# Exploring a minibinder against rice succinate dehydrogenase subunit 5

The starting design was a 65-residue minibinder that laid its second and third helices against a helical face of mitochondrial succinate dehydrogenase subunit 5 from Oryza sativa subsp. japonica. All structures and binding effects described here were computed, not measured.

Target sequence: SSNEKHLPAISDPEVESAFKDLMAASWTGLPDSLVIEAKKAASKATDDKAGKEALLNVFRAAEACEEFGGVLVTLRMALDDLCGITGENVGPLPGYIEDAVKSAYKRYMKYLESFGPEENYLRKKVENELGTKMIHLKMRCSGVGSEWGKITLIGTSGISGSYVELRA

Starting design: QSIAERLYEAAARRLRTENLTPEELDDLEREAERGFAFALRMGDAEWFRALYRLLKVLRRRKRAQ

Computed backbone of the complex, before any changes:
């Protein structure tokens, strides 16, 4: 079965459509049309208050992940600049880069911890969107012998390259 | 715009308009580096990207010397 079976029940069709579109999208770069759709549905007069709250939660997470995901990409680019395209300039990572990577991981973990038990679907989506980028940062640090690269990342289980699951 | 962002942009302007000494370039680079983790800790994506751009310019200038 899919990790997303515990999705919130949403009765308003426009709210449900926006919610599903957000959950299906990549949060690396939210298309303008999706943002417009989500904002329109969130401002709609409806008696599906629980559905609107679910939509707002997913939309805020998508925006947060888009912003933070971009920062993680920039941080990897900064790391690549120091190591070269193929790692040919291998040496100890400067302290400021290690501090930045650690700070990024602490923020990631704090964000994951903010999701309650009824938001497990959202926490898992965030893990999928950001956890991959955290793994890529760790792998680059491992490639240059950083002590941070030896730390086991938490909150990335199920993102391994061999993970396969059918989704509904 | 934060005070830190204004200071960063002043540094970038100096790089374009002045002949900075190697010591001045090193000082700016260290300041930008100290800001890197701090910008991440504060969650300021725009500031972090600006620091990244500044570091690229500073390092390019240092290689030309």
């Amino acid at each position: 079965s899919s990790n997303e079976k515990h999705l919130p029940a949403i009765s308003d069709p426009e709210v449900e459509s926006a919610f599903k579109d957000l959950m299906a999208a990549s949060w690396t770069g939210l298309p303008d049309s999706l943002v417009i759709e989500a904002k329109k549905a969130a401002s709609k007069a409806t008696d599906d208050k629980a559905g609107k709250e679910a939509l707002l939660n997913v939309f805020r997470a998508a925006e947060a992940c888009e912003e933070f995901g971009g920062v993680l990409v920039t941080l990897r680019m900064a790391l690549d600049d120091l190591c070269g395209i193929t790692g040919e300039n291998v040496g100890p990572l400067p302290g400021y880069i290690e501090d930045a990577v650690k700070s990024a991981y602490k923020r990631y973990m704090k964000y994951l911890e903010s999701f309650g038990p009824e938001e497990n679907y959202l926490r898992k989506k965030v893990e999928n969107e950001l956890g991959t980028k955290m793994i890529h940062l760790k792998m680059r640090c491992s490639g240059v012998g950083s002590e941070w690269g030896k730390i086991t990342l938490i909150g990335t289980s199920g993102i391994s390259g061999s993970y396969v699951e059918l989704r509904a | 715009q934060s005070i830190a962002e204004r200071l960063y942009e002043a540094a970038a302007r100096r790089l374009r308009t002045e002949n900075l000494t190697p010591e001045e370039l090193d000082d700016l680079e260290r300041e930008a580096e100290r800001g890197f983790a701090f910008a991440l800790r504060m969650g300021d994506a725009e500031w972090f990207r600006a620091l990244y751009r500044l570091l690229k310019v500073l390092r390019r200038r240092k290689r030309a010397q």

From the binder's helix 2, F36 rested against target A78, Y96 and I97, and L40 against V71, A100 and A104. From helix 3, F48 covered target V71, T74 and L75, while Y52 lay along T74, M77, A78 and D81. Binder Y52 also hydrogen-bonded to target D81, which formed a salt bridge with binder K56. Further hydrogen bonds joined binder R41 to target R107 and binder R59 to target Y96.

Each candidate was made by mutating the best design so far and was compared with it.

## F36Y and R49Y

Pairing F36Y in helix 2 with R49Y in helix 3 was predicted to be strongly deleterious. Binder F36 had occupied a largely nonpolar patch, while R49 had only grazed the target; afterwards, the binder could not be placed reliably. Burying a hydroxyl at position 36 may have been costly, but either mutation could have been responsible.

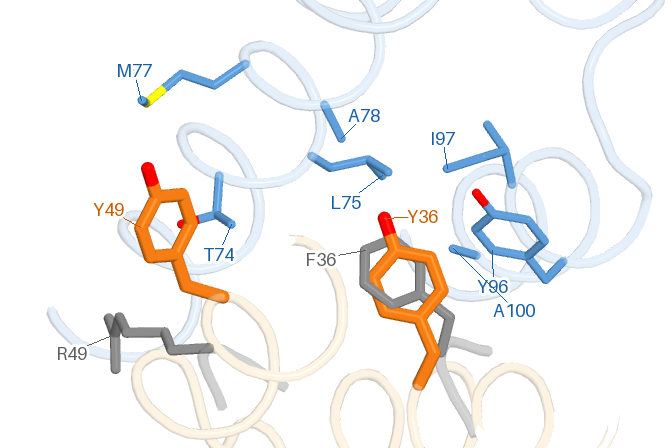
F36Y and R49Y near target T74, A78, Y96 and I97, with old side chains gray, new ones orange and target residues blue. Throughout, dashed lines are the polar contacts of just the one model drawn; the text counts only contacts that most of the models share.

## E33I and R49Q

With E33I in helix 2 and R49Q in helix 3, the candidate came out far behind in the prediction. Binder E33 had leaned on target Y96. Both mutations removed a charge, but no dependable arrangement emerged to show which mattered.

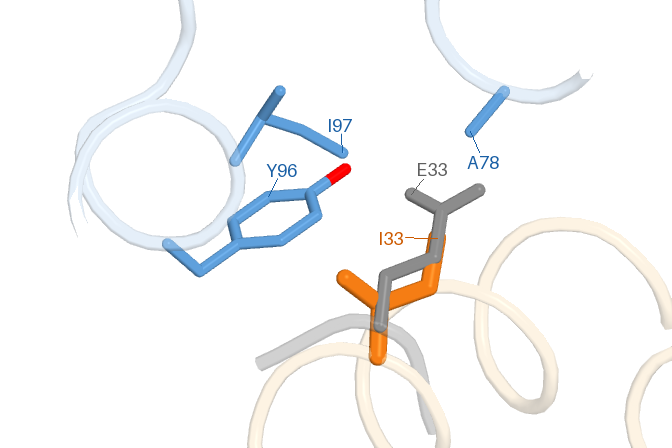
E33I near target A78, Y96 and I97, with the old binder superimposed on the new pose.

## A45K

A45K, at the start of helix 3, was predicted to be neutral. Lysine kept alanine's contact with target E67, added a backbone hydrogen bond to it and reached G70. Despite their opposite charges, lysine and E67 formed no salt bridge. The starting design stayed in place.

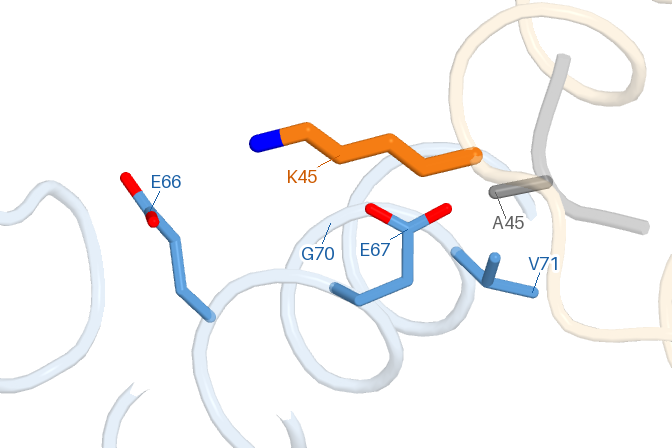
A45K beside target E66, E67, G70 and V71.

## Y52V and L55I

The helix 3 mutations Y52V and L55I made predicted binding far weaker. Binder Y52 had spanned target T74 to D81, whereas L55 had only brushed Y96. The new complex was too uncertain to interpret. Losing tyrosine's reach was a plausible cause, as was introducing two beta-branched residues, which generally suit helices less well than leucine.

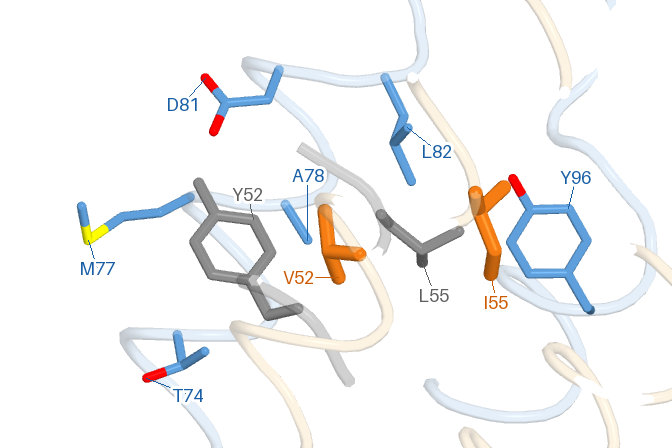
Y52V and L55I near target T74, M77, D81 and Y96.

## D44E and F48T

Combining D44E, in the loop between the contacting helices, with F48T in helix 3 put the candidate far ahead in the prediction. Binder D44 had made no steady contact, and E44 only skimmed target E67 and V71. Threonine kept phenylalanine's contact with target T74 but gave up V71 and L75, while binder F36 and L40 now reached L75.

Removing the bulky ring may have let helix 2 settle more favorably, although neither mutation was tested alone. Both were carried forward.

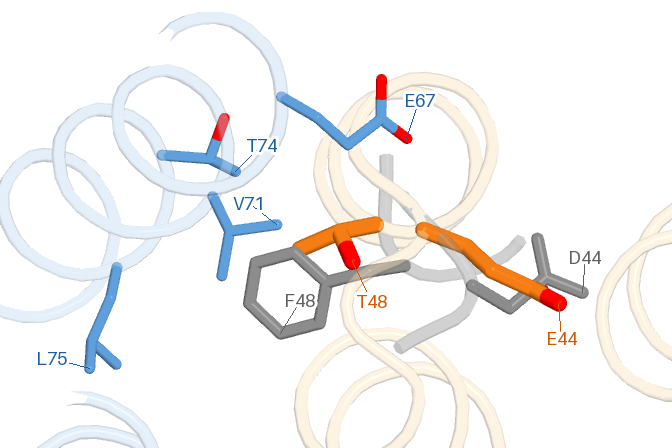
D44E and F48T with target E67, V71, T74 and L75.

## A37I

By the model, A37I in helix 2 left the design much less likely to bind. Alanine had scarcely met target Y96, whereas isoleucine pressed against Y96, D99 and A100. Elsewhere, binder F36 lost target L75, and binder Y52 lost its packing against M77 and D81. The local gain may have come at the expense of the wider fit.

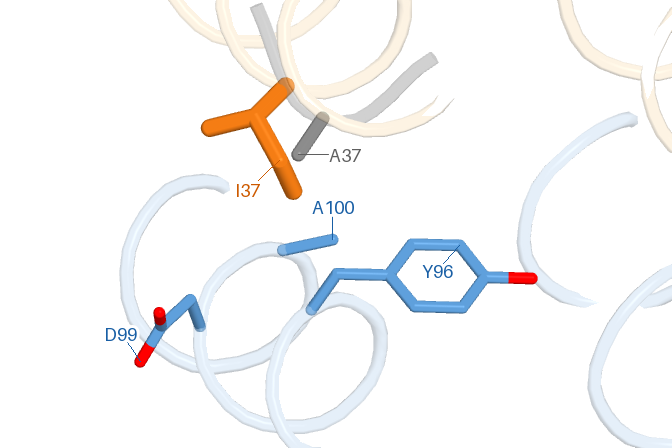
A37I facing target Y96, D99 and A100.

## R41S and A45K

Together, R41S in helix 2 and A45K in helix 3 were predicted to be harmless but offered no gain, so neither was kept. Serine lost arginine's contact with target S103 yet preserved the backbone hydrogen bond to R107. Lysine reproduced the contacts alanine now made with target E67 and G70. Bonds made through the backbone can survive very different side chains.

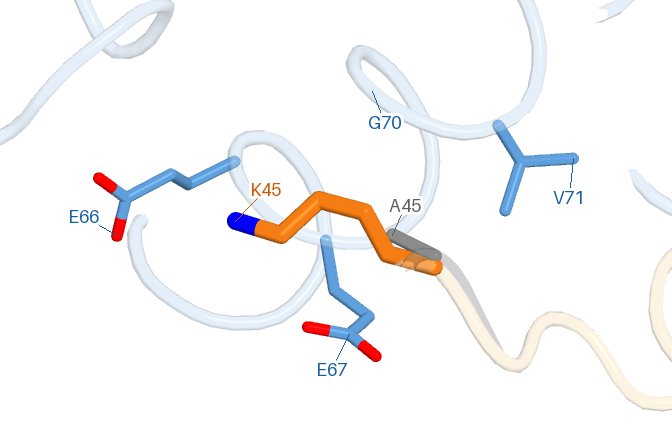
A45K near target E66, E67, G70 and V71.

## A45S

Predicted binding was essentially unchanged by A45S in helix 3, and it was not retained. Like alanine, serine sat against target E67 and G70 with a backbone hydrogen bond to E67. Its hydroxyl found no new partner.

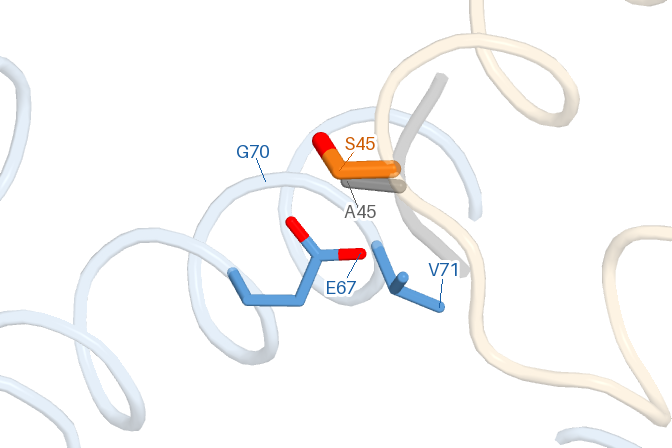
A45S alongside target E67, G70 and V71.

## K56E

K56E in helix 3 was predicted to be harmful. Lysine's salt bridge with target D81 gave way to two neighboring negative charges, and their repulsion probably contributed to the decline.

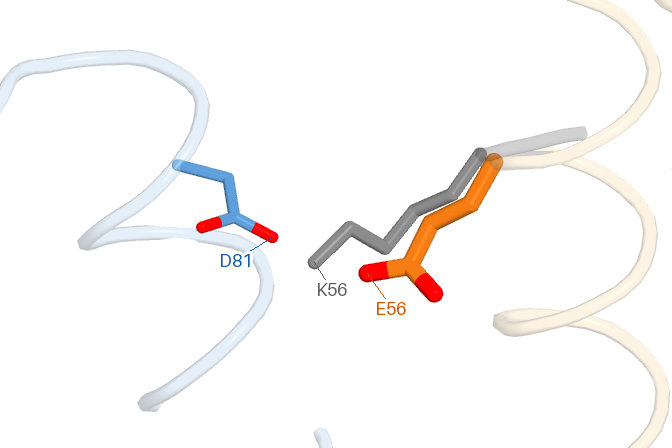
K56E opposite target D81.

## A45Y

A45Y in helix 3 strengthened predicted binding and was carried forward. Where alanine had touched target E67 and G70, tyrosine stretched across E67, F68, V71 and R107 and hydrogen-bonded to R107. The ring apparently covered a surface that lysine and serine had left unused. The gain came despite the loss of the salt bridge between binder K56 and target D81.

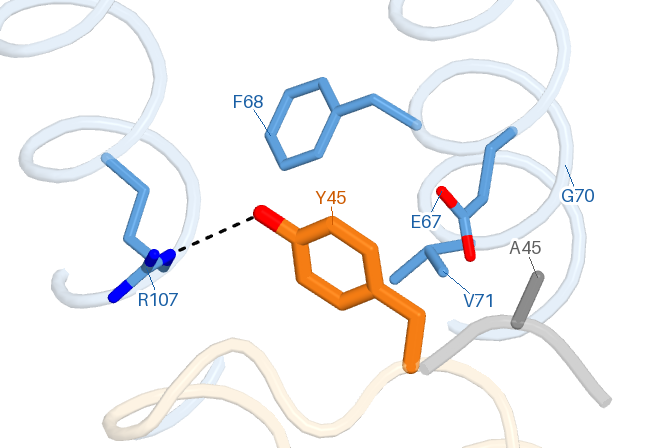
A45Y among target E67, F68, V71 and R107.

## R49Y

On its own, R49Y in helix 3 came out behind in the prediction. Both arginine and tyrosine rested on target T74. Binder K56 regained its salt bridge, but binder Y45 stopped packing against target R107, so the cost may have arisen indirectly.

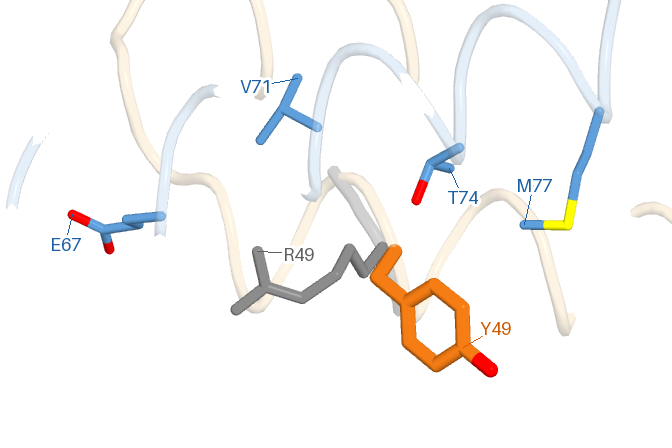
R49Y near target E67, V71, T74 and M77.

## L40V

L40V in helix 2 was predicted to be slightly beneficial and joined the best design so far. Valine kept target V71 and A100 while releasing S103 and A104. Binder F36 regained target A78, and backbone hydrogen bonds formed from binder M42 to R107 and from binder Y45 to E67. However, Y45 lost its contact with target F68 and its hydrogen bond to R107. These trades may explain why the gain was small.

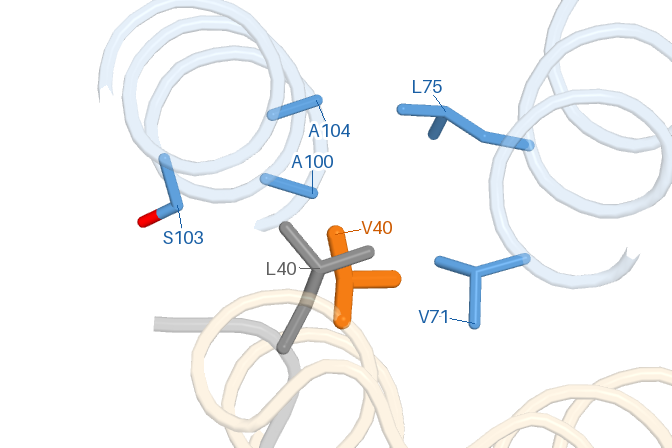
L40V with target V71, A100, S103 and A104.

## E33Y and M42E

The helix 2 pair E33Y and M42E weakened predicted binding. Tyrosine kept glutamate's contact with target Y96 and added L82, but binder F36 and R59 lost their interactions with Y96. At binder position 42, the backbone hydrogen bond to target R107 dwindled to a glancing contact. Either disturbance could have accounted for the result.

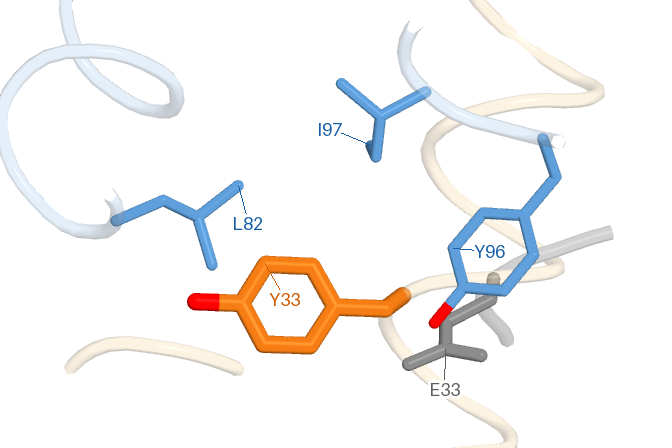
E33Y beside target L82, Y96 and I97.

## G43W

The loop mutation G43W was predicted to be deleterious. Glycine had hardly touched the target, while tryptophan lay against F68, R107 and Y111. Meanwhile, binder M42 lost its backbone bond to target R107, and binder E44 came close to the similarly charged target E67. Glycine permits backbone angles that other residues resist, so replacing it may have strained the turn.

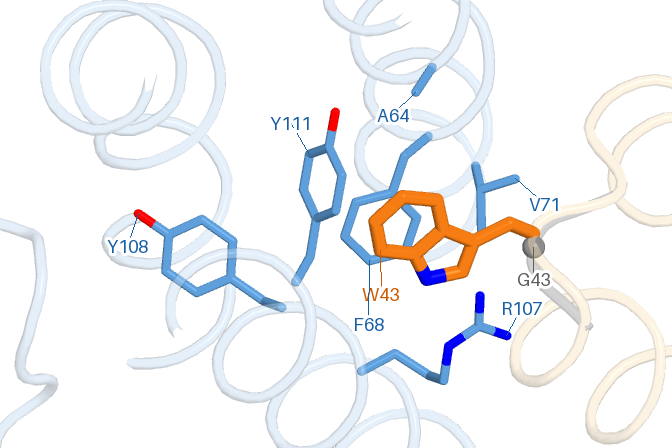
G43W near target F68, R107, Y108 and Y111.

## Y52L

With Y52L in helix 3, the candidate fell slightly behind in the prediction. Leucine preserved the packing against target T74, M77 and A78 but lost D81, including the hydrogen bond. The modest penalty suggested that nonpolar coverage supplied much of this position's value.

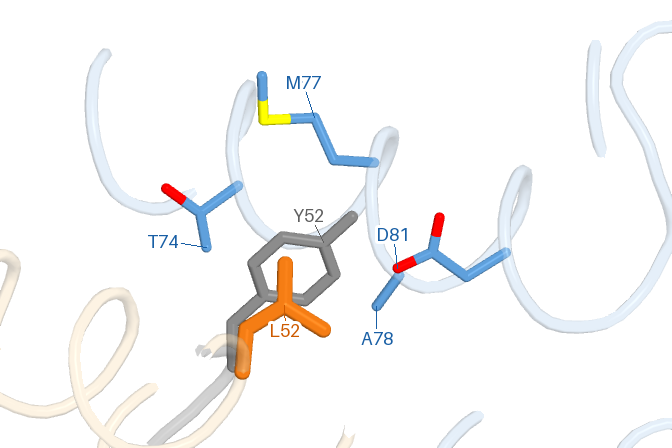
Y52L against target T74, M77, A78 and D81.

## A37F and R41L

A37F and R41L, both in helix 2, were predicted to be neutral together and were not kept. Binder position 37 traded target Y96 for D99 and A100, while leucine lost target S103 but retained the backbone bond to R107. Size alone therefore seemed a poor explanation for the A37I result, although the surrounding binder sequence also differed here.

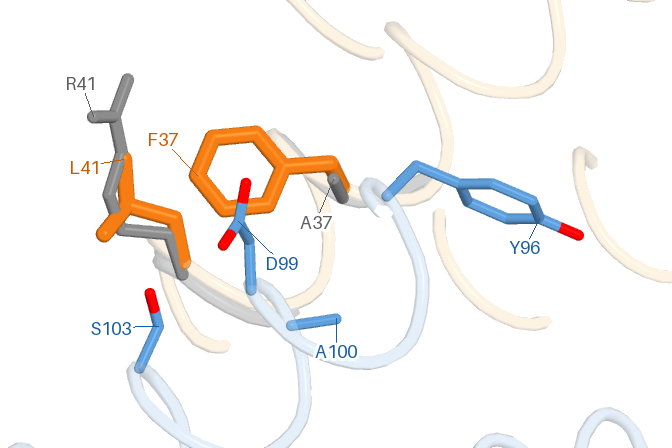
A37F and R41L with target Y96, D99, A100 and S103.

## E33D

E33D in helix 2 made the design less likely to bind, by the model. The shorter aspartate kept the same charge and still met target Y96, while the distant binder Y45 lost its backbone bond to target E67. These contacts did not clearly explain the decline.

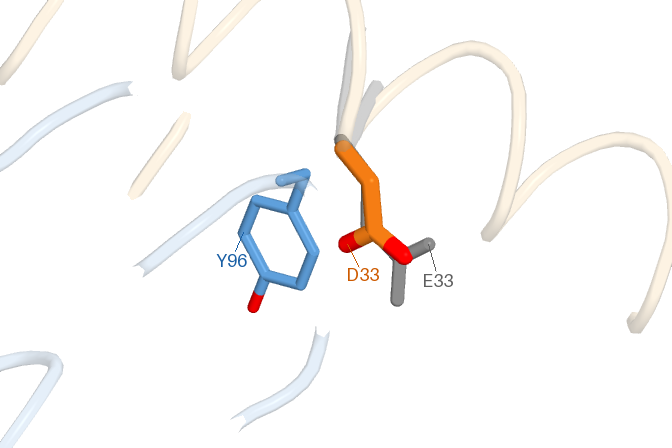
E33D next to target Y96.

## The final design and what this target wants

The best design overall carried L40V, D44E, A45Y and F48T. It came out far ahead of the start in the prediction, with a confidently modelled interface.

Final design: QSIAERLYEAAARRLRTENLTPEELDDLEREAERGFAFAVRMGEYEWTRALYRLLKVLRRRKRAQ

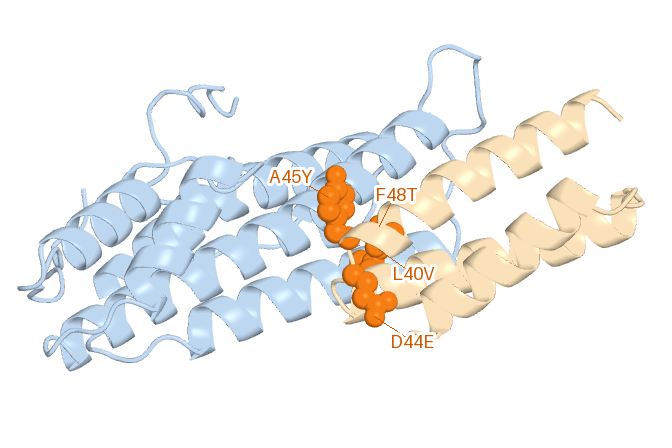
The whole final complex, with the target pale blue, the binder pale orange and side chains that differ from the start as orange spheres.

The predictions favored a largely nonpolar center, with binder F36 against target L75, A78 and Y96, and a compact hydrophobic residue at binder position 40 against V71 and A100. On helix 3, they favored tyrosine at 45 over target E67, G70 and V71, and the small threonine at 48, tested only alongside D44E. At binder position 52, tyrosine did slightly better than leucine, probably because it also reached target D81.

Around that center, they favored keeping binder E33, R49 and the loop's G43, while position 41 tolerated replacement in the pairs tried. They argued against a negative charge at 56 facing target D81, isoleucine at 37, tryptophan at 43, tyrosine at 49 and the pairing of Y52V with L55I. Larger side chains appeared useful only where the rest of the interface could accommodate them.